The target was a rolling circle replication-associated protein from an uncultured Oscillibacter sp.

Target sequence: MGGSLYEGRIALLDKLNEAFCRAKSLVLQYALCNPWDFFFTGTLDRTKFNRYDLDEYQQKLSQFIRDKRKAYGTQVQYLLIPEHHEDGAWHVHGLLSGLPDGVLRRFRRPEPWKLVNSNYMNWPDYQQKFGLCSLGPVKHPVATSFYITKYVSKELSLRGKDVGKHLYFHSRPLKKAEHLLSGRRLRLRHSPL

Starting minibinder sequence: MISATEILEKFLEALLSLLQSGINDEEIIKKVFEKFKKLAKGDEILQEILKEIYEGYIEYIKQ

The two are predicted to dock like this:
């Protein structure tokens, strides 16, 4: 009796741990293998969303990005990782590209002085739909790629309906390791530098 | 036989494992890099990619 149930619980825990490790690996590949312009930090406005429902966020984010690709005329790309705050609110960290300059603005008083005195940008279309956000330019792509993997939550892998669905959100298409090898070979042989 | 893509993927997984374990010893990290560089023997492009990732990783953990 106990051995079969115990073995079933151990197998489930191993599967969830493998999914968590796979999610971190995929996040890292997506971060390394695609060009990113901005590091993104955002909050979810509790007056606009059920802050416990990442399926709602995913659905609305996907639609929002489709609308912005059409409105901006650019291929907006994202890799976003939800983080559970102690007060139950969701924060989102990640990477963005394909935002034209005219859709972002600098922070100004009375907004927080650290943001006003920085090179970080606001994305008003996102803020209106989802909540406060800031976009900082990516300066060190490899270091930034490893940095964002820390936001992948092991706790979320235990709560999701499908393994990996709630650990991160990404746009399509995004390149993985095989494409980096192909693109790298071309650049190395024909580098303008 | 292990493909160039699989070597790269396994290297990334090894670095993530070190990061998650809190291992910041540069000698250990260098040994991991040298192992994968040896697996990539004969593939100069892959070796350069592994080196760029290794160097960026070292920079990240030193911050």

All structures, and all verdicts on whether a swap strengthened, weakened or maintained binding, were computed rather than measured.

## Variant 1: Leu8Asp/Glu13Phe

Both swaps were in helix 1 of the starting design, the first parent (the best design so far). Binder Leu8 had rested against target Ala177 and Leu181, while Glu13 only grazed target Ser25. The variant was strongly disfavored by the calculation. It could not be placed reliably on the target, plausibly because aspartate brought a charge to a nonpolar contact, though Phe13 may have contributed.

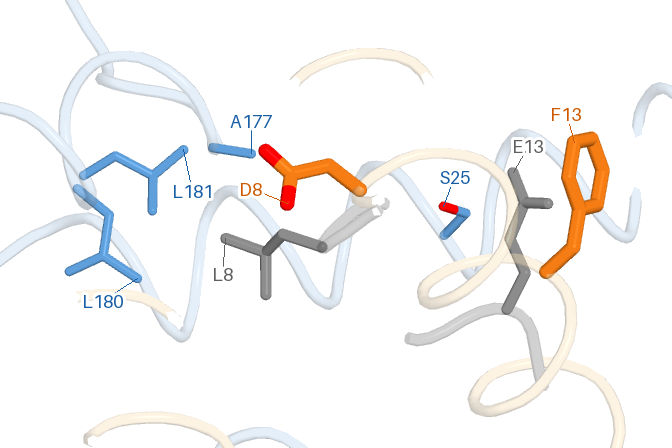
Leu8Asp/Glu13Phe overlaid on the parent's pose, with old side chains gray, new ones orange, and target Ser25, Ala177, Leu180 and Leu181 blue. The close-ups each come from a single predicted structure, whose polar contacts are dashed; only those that persist from model to model count as bonds in the text.

## Variant 2: Leu8Asn/Glu48Gln

Binder Leu8, the partner of target Ala177 and Leu181, became a neutral amide, as did Glu48 in helix 3, which had brushed target Arg184. The result was a large predicted loss. Asn8 only skimmed target Ala177 and Leu180, Gln48 made no lasting contact, and binder Glu9 sat near the like-charged target Glu178. Together with variant 1, this suggested that position 8 needed a hydrophobic side chain.

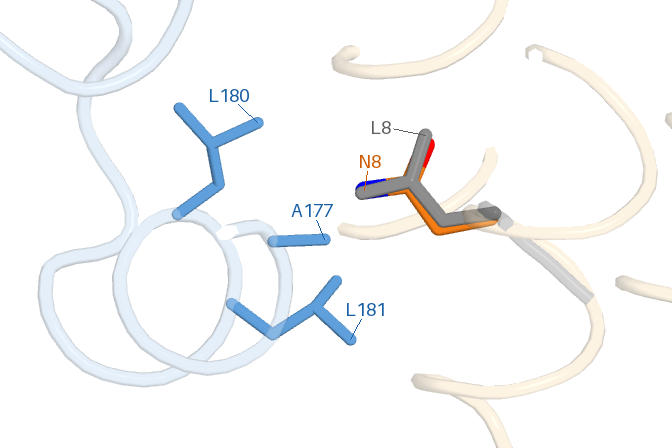
Leu8Asn beside target Ala177, Leu180 and Leu181.

## Variant 3: Leu16Tyr/Glu59Leu

In binder helix 1, Leu16 had nestled among target Lys24, Ser25, Leu28 and Thr149; in helix 3, Glu59 just reached target His140. The variant was expected to be a much weaker binder. No dependable bound arrangement emerged. Tyrosine may have been too bulky for the space that leucine filled.

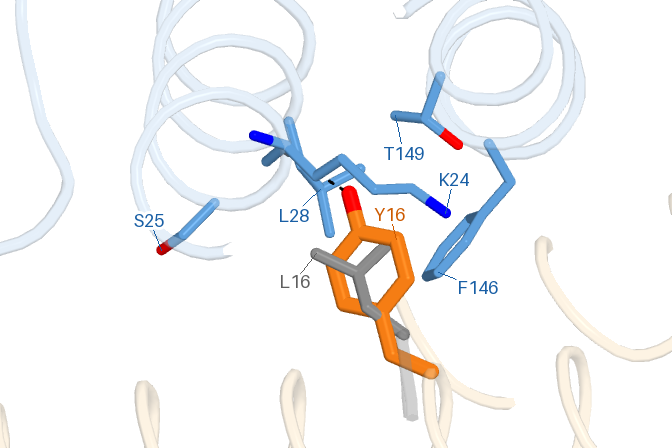
Leu16Tyr among target Lys24, Ser25, Leu28, Phe146 and Thr149.

## Variant 4: Ala4Val/Gln20Thr

At opposite ends of binder helix 1, Ala4 had lightly touched target Leu181, and Gln20 had grazed target Phe20 and Lys24. This pair was far inferior by the score. Val4 settled against Leu181, while Thr20 kept only a faint contact with Lys24. These small shifts did not explain so large a drop, although both new residues are beta-branched and tend to suit helices less well.

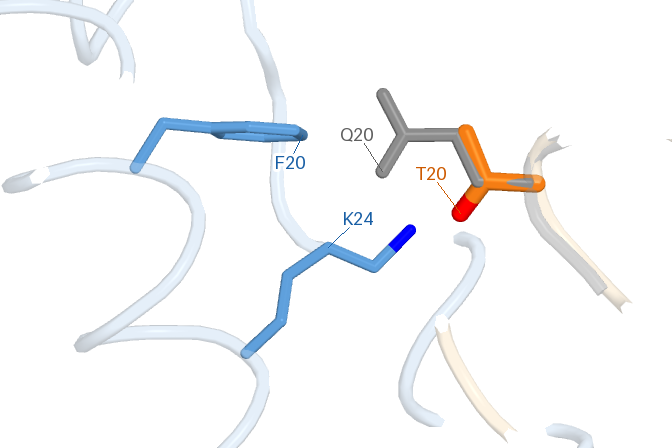
Gln20Thr near target Phe20 and Lys24.

## Variant 5: Leu12Glu/Glu13Gln

Midway along binder helix 1, Leu12 had lain against target Leu28 and Leu32, with neighboring Glu13 at the edge of target Ser25. The calculation disfavored the swaps heavily and gave no trustworthy complex. The likelier cause was Glu12, since burying a carboxylate against leucines strips away its water without supplying a polar partner.

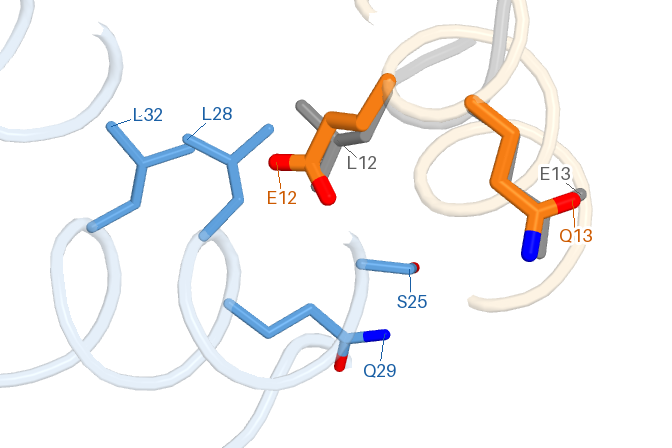
Leu12Glu/Glu13Gln superimposed on the parent's pose, with target Ser25, Leu28, Gln29 and Leu32.

## Variant 6: Glu13Ser/Ile53Met

Binder Glu13 had only its marginal contact with target Ser25, whereas Ile53 in helix 3 pressed on target Phe146. A large predicted loss followed, and the binder's placement became uncertain. Flexible methionine may have supported the aromatic ring less well than isoleucine, but an effect of Ser13 could not be excluded.

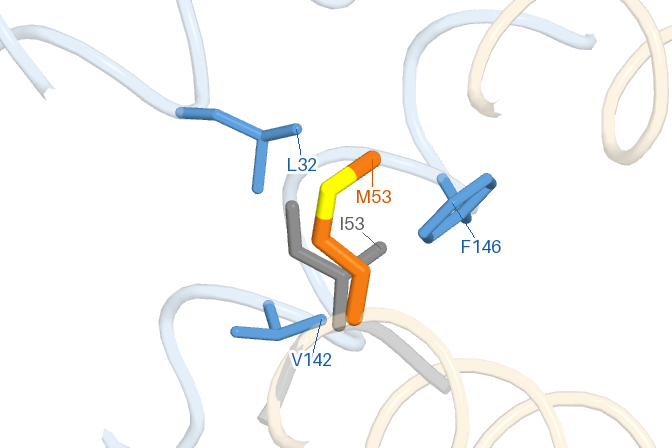
Ile53Met laid onto the parent's pose, near target Leu32, Val142 and Phe146.

## Variant 7: Tyr60His/Gln63Asn

Near the end of binder helix 3, Tyr60 had covered target Ala143, Phe146 and Tyr147, and the terminal Gln63 had brushed Ala143. The variant was expected to bind much more weakly. With no reliable complex to inspect, one possible reason was that the smaller, more polar histidine could not replace tyrosine on this aromatic patch.

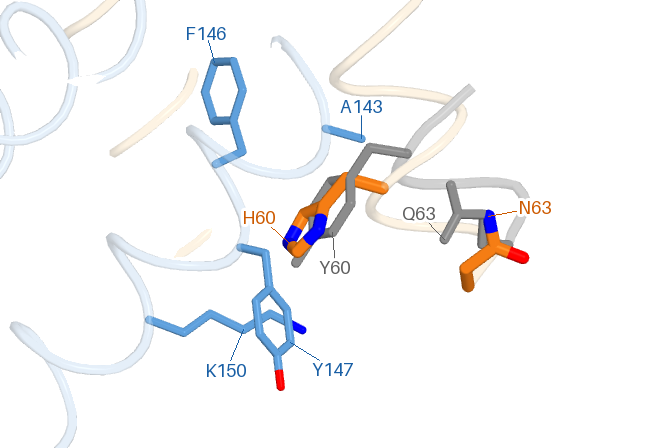
Tyr60His/Gln63Asn with target Ala143, Phe146, Tyr147 and Lys150.

## Variant 8: Glu9Lys/Ile45Lys

Glu9 in binder helix 1 had made glancing contact with target Gln29 and Ala177, and Ile45 in helix 3 had leaned on target Arg184. The calculation favored this variant, which became the parent.

Lys9 lay against Gln29 and Ala177 and formed a salt bridge with target Glu178. Lys45 only skimmed target Leu180 and Gly183, while binder Glu52 gained a salt bridge to target Arg189. Reversing the charge near Glu178 was the most apparent explanation, though neither swap was tried alone.

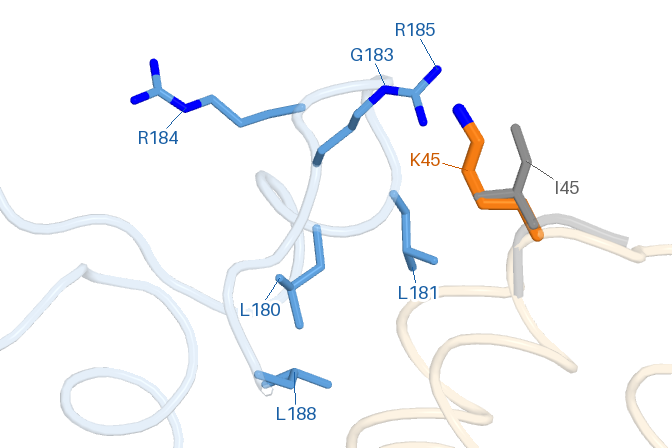
Ile45Lys near target Leu180, Leu181, Gly183, Arg184, Arg185 and Leu188.

## Variant 9: Leu16Trp/Glu55Asp

In the new parent, Leu16 contacted target Lys24, Leu28, Phe146 and Thr149, while Glu55 in helix 3 had no consistent target partner. By the score, the variant was greatly inferior. Trp16 touched Lys24 and Thr149 and hydrogen-bonded to the latter, but no longer packed against Leu28 or Phe146. The salt bridges from binder Lys9 and Glu52 also disappeared, suggesting that the large ring had disturbed the wider fit.

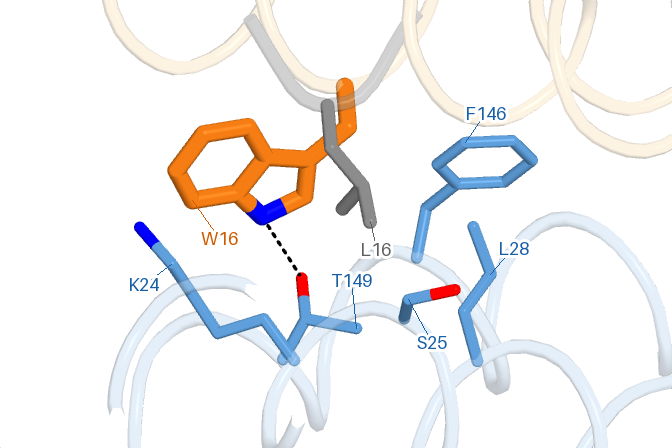
Leu16Trp among target Lys24, Ser25, Leu28, Phe146 and Thr149.

## Variant 10: Leu15Trp/Gly56Tyr

Leu15 in binder helix 1 had rested on target Phe146, and Gly56 in helix 3 had just met target Val142 and Ala143. Enlarging both brought a steep predicted loss. No convincing placement was found, perhaps because one or both rings needed more room than these closely facing helices allowed.

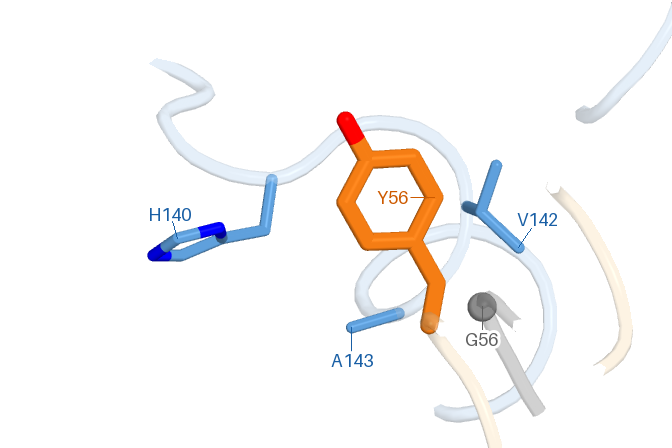
Gly56Tyr beside target His140, Val142 and Ala143.

## Variant 11: Leu16Phe/Leu19Phe

Binder Leu16 had sat among target Lys24, Leu28, Phe146 and Thr149, and Leu19, one turn along, had grazed the last two. The double swap was strongly disfavored by the calculation. Phe16 retained only Lys24 and Leu28, while Phe19 met target Phe146 and Lys150. Binder Ile53 lost its packing against Phe146, Glu52 its salt bridge, and Glu59 its hydrogen bond to target His140. Every aromatic tried at position 16 had accompanied a large predicted loss, hinting at a size or shape limit, though each came with a second swap.

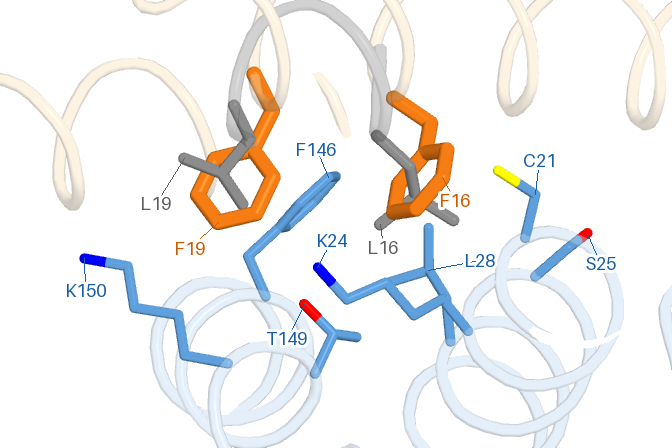
Leu16Phe/Leu19Phe with target Lys24, Leu28, Phe146, Thr149 and Lys150.

## Variant 12: Leu19Tyr/Glu52Met

Binder Leu19 had loosely touched target Phe146 and Thr149, and Glu52 in helix 3 had paired with target Arg189. This variant was expected to be a weaker binder. Tyr19, Met52 and Lys45 packed against target Phe146, Leu188 and Leu181, respectively. However, both salt bridges were gone, as was binder Glu59's packing against target His140. The added nonpolar contact apparently did not make up for them.

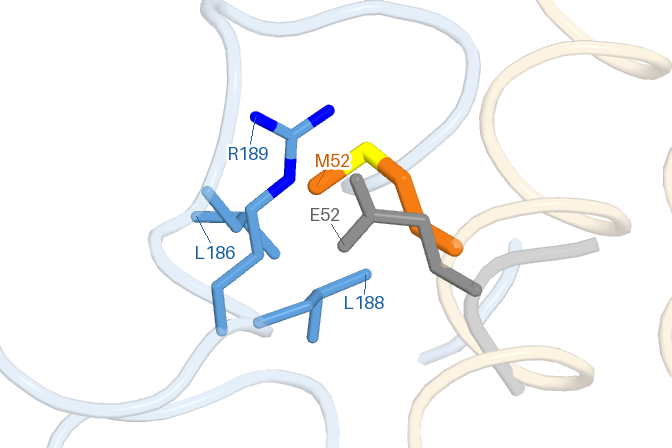
Glu52Met near target Leu186, Leu188 and Arg189.

## Variant 13: Glu55Gln/Glu59Ser

Of these two glutamates in binder helix 3, Glu55 had no regular target contact, while Glu59 lay against target His140 and hydrogen-bonded to it. Predicted binding was essentially unchanged, and the parent was kept. Neither new residue engaged the target steadily, though binder Lys45 gained contact with target Leu181. The His140 hydrogen bond seemed dispensable, or easily compensated.

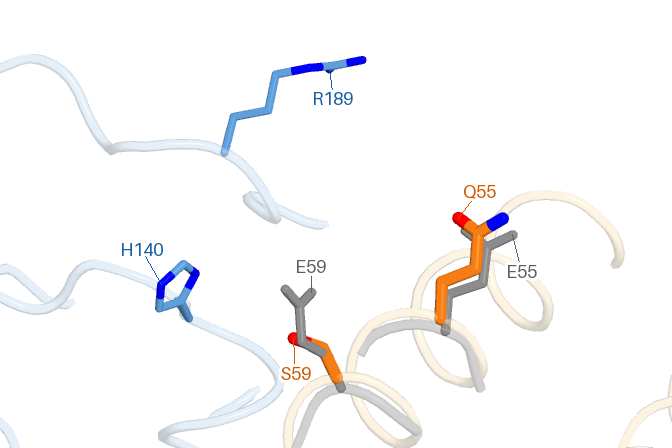
Glu55Gln/Glu59Ser with target His140 and Arg189.

## Variant 14: Glu13Arg/Ile49Ala

Binder Glu13 had skimmed target Ser25, and Ile49 in helix 3 had leaned on target Leu180. The variant was about level with the parent by the score and was not carried forward. Arg13 brushed target Arg22 and Ser25, Ala49 had no persistent contact, and binder Glu52 lost its salt bridge. That bridge and the Ile49 contact therefore looked nonessential, unless Arg13 somehow offset their loss.

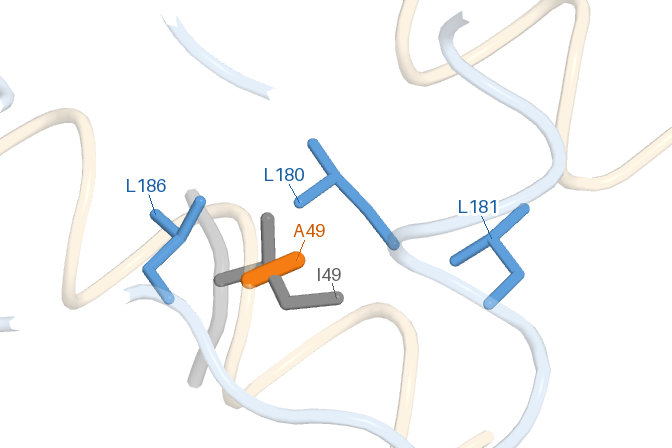
Ile49Ala near target Leu180, Leu181 and Leu186.

## Variant 15: Leu19Gln/Glu59Val

Binder Leu19 had made only light contact with target Phe146 and Thr149, while Glu59 had touched and hydrogen-bonded to target His140. The swaps produced a predicted gain, and both were kept.

Gln19 hydrogen-bonded to target Lys24, Thr149 and the backbone of Phe146. Val59 gave up the hydrogen bond but rested against target His140 and Ala143. Glutamine's amide can both donate and accept hydrogen bonds, which probably suited this polar rim better than leucine or an aromatic ring did, although Val59 may have shared the credit.

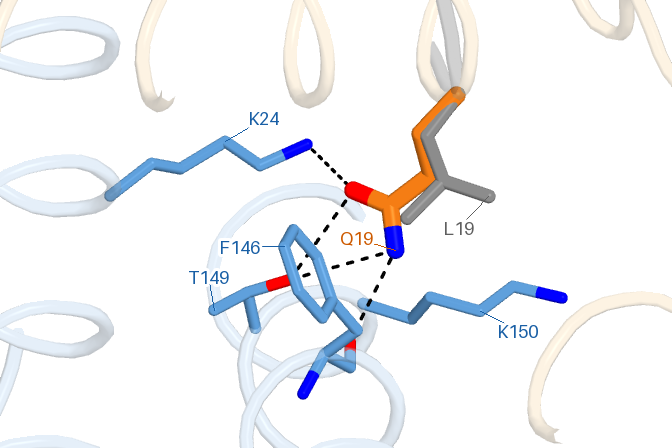
Leu19Gln among target Lys24, Phe146, Thr149 and Lys150.

## The final design and what the predictions favored

Variant 15 was the best overall. It carried Glu9Lys/Leu19Gln/Ile45Lys/Glu59Val, had a confidently modelled interface, and was expected to be a stronger binder than the starting design.

Final sequence: MISATEILKKFLEALLSLQQSGINDEEIIKKVFEKFKKLAKGDEKLQEILKEIYEGYIVYIKQ

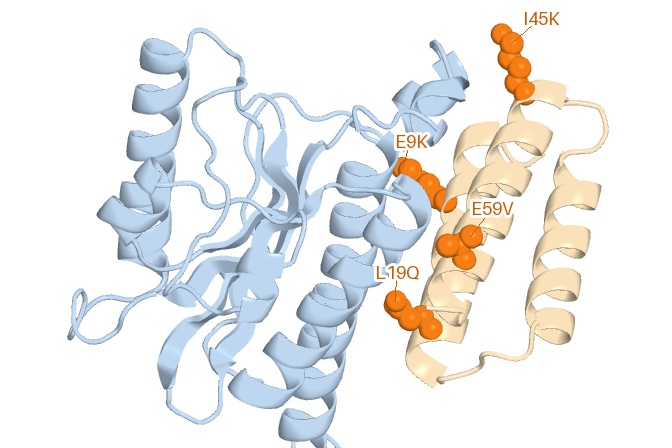
The whole final complex, with the target pale blue, the binder pale orange, and side chains that differ from the start as orange spheres.

Because swaps came in pairs, the preferences of single positions remained inferences. The predictions favored a hydrophobic center of moderate bulk: binder Leu8 against the target's Leu180/Leu181 patch, Leu12 against target Leu28 and Leu32, and Leu16 spanning target Leu28 and Phe146. Binder Leu15, Ile53, Tyr57 and Tyr60 also gathered around Phe146, with Tyr60 extending to target Tyr147.

Around that center, the predictions favored complementary partners: a positive residue at binder position 9 for target Glu178, an amide at 19 for target Lys24 and Thr149, and perhaps an acid at 52 for target Arg189. Binder Gln20, which finally hydrogen-bonded to Lys24 as well, looked worth keeping. Positions 45, 49, 55 and 59 were more forgiving, with valine a good modelled fit at 59.

The changes to avoid, by these predictions, were polar or charged residues at binder positions 8 and 12, aromatic rings at 16 or 19, added bulk at 15 and 56 together, and swaps that disturbed the packing around target Phe146.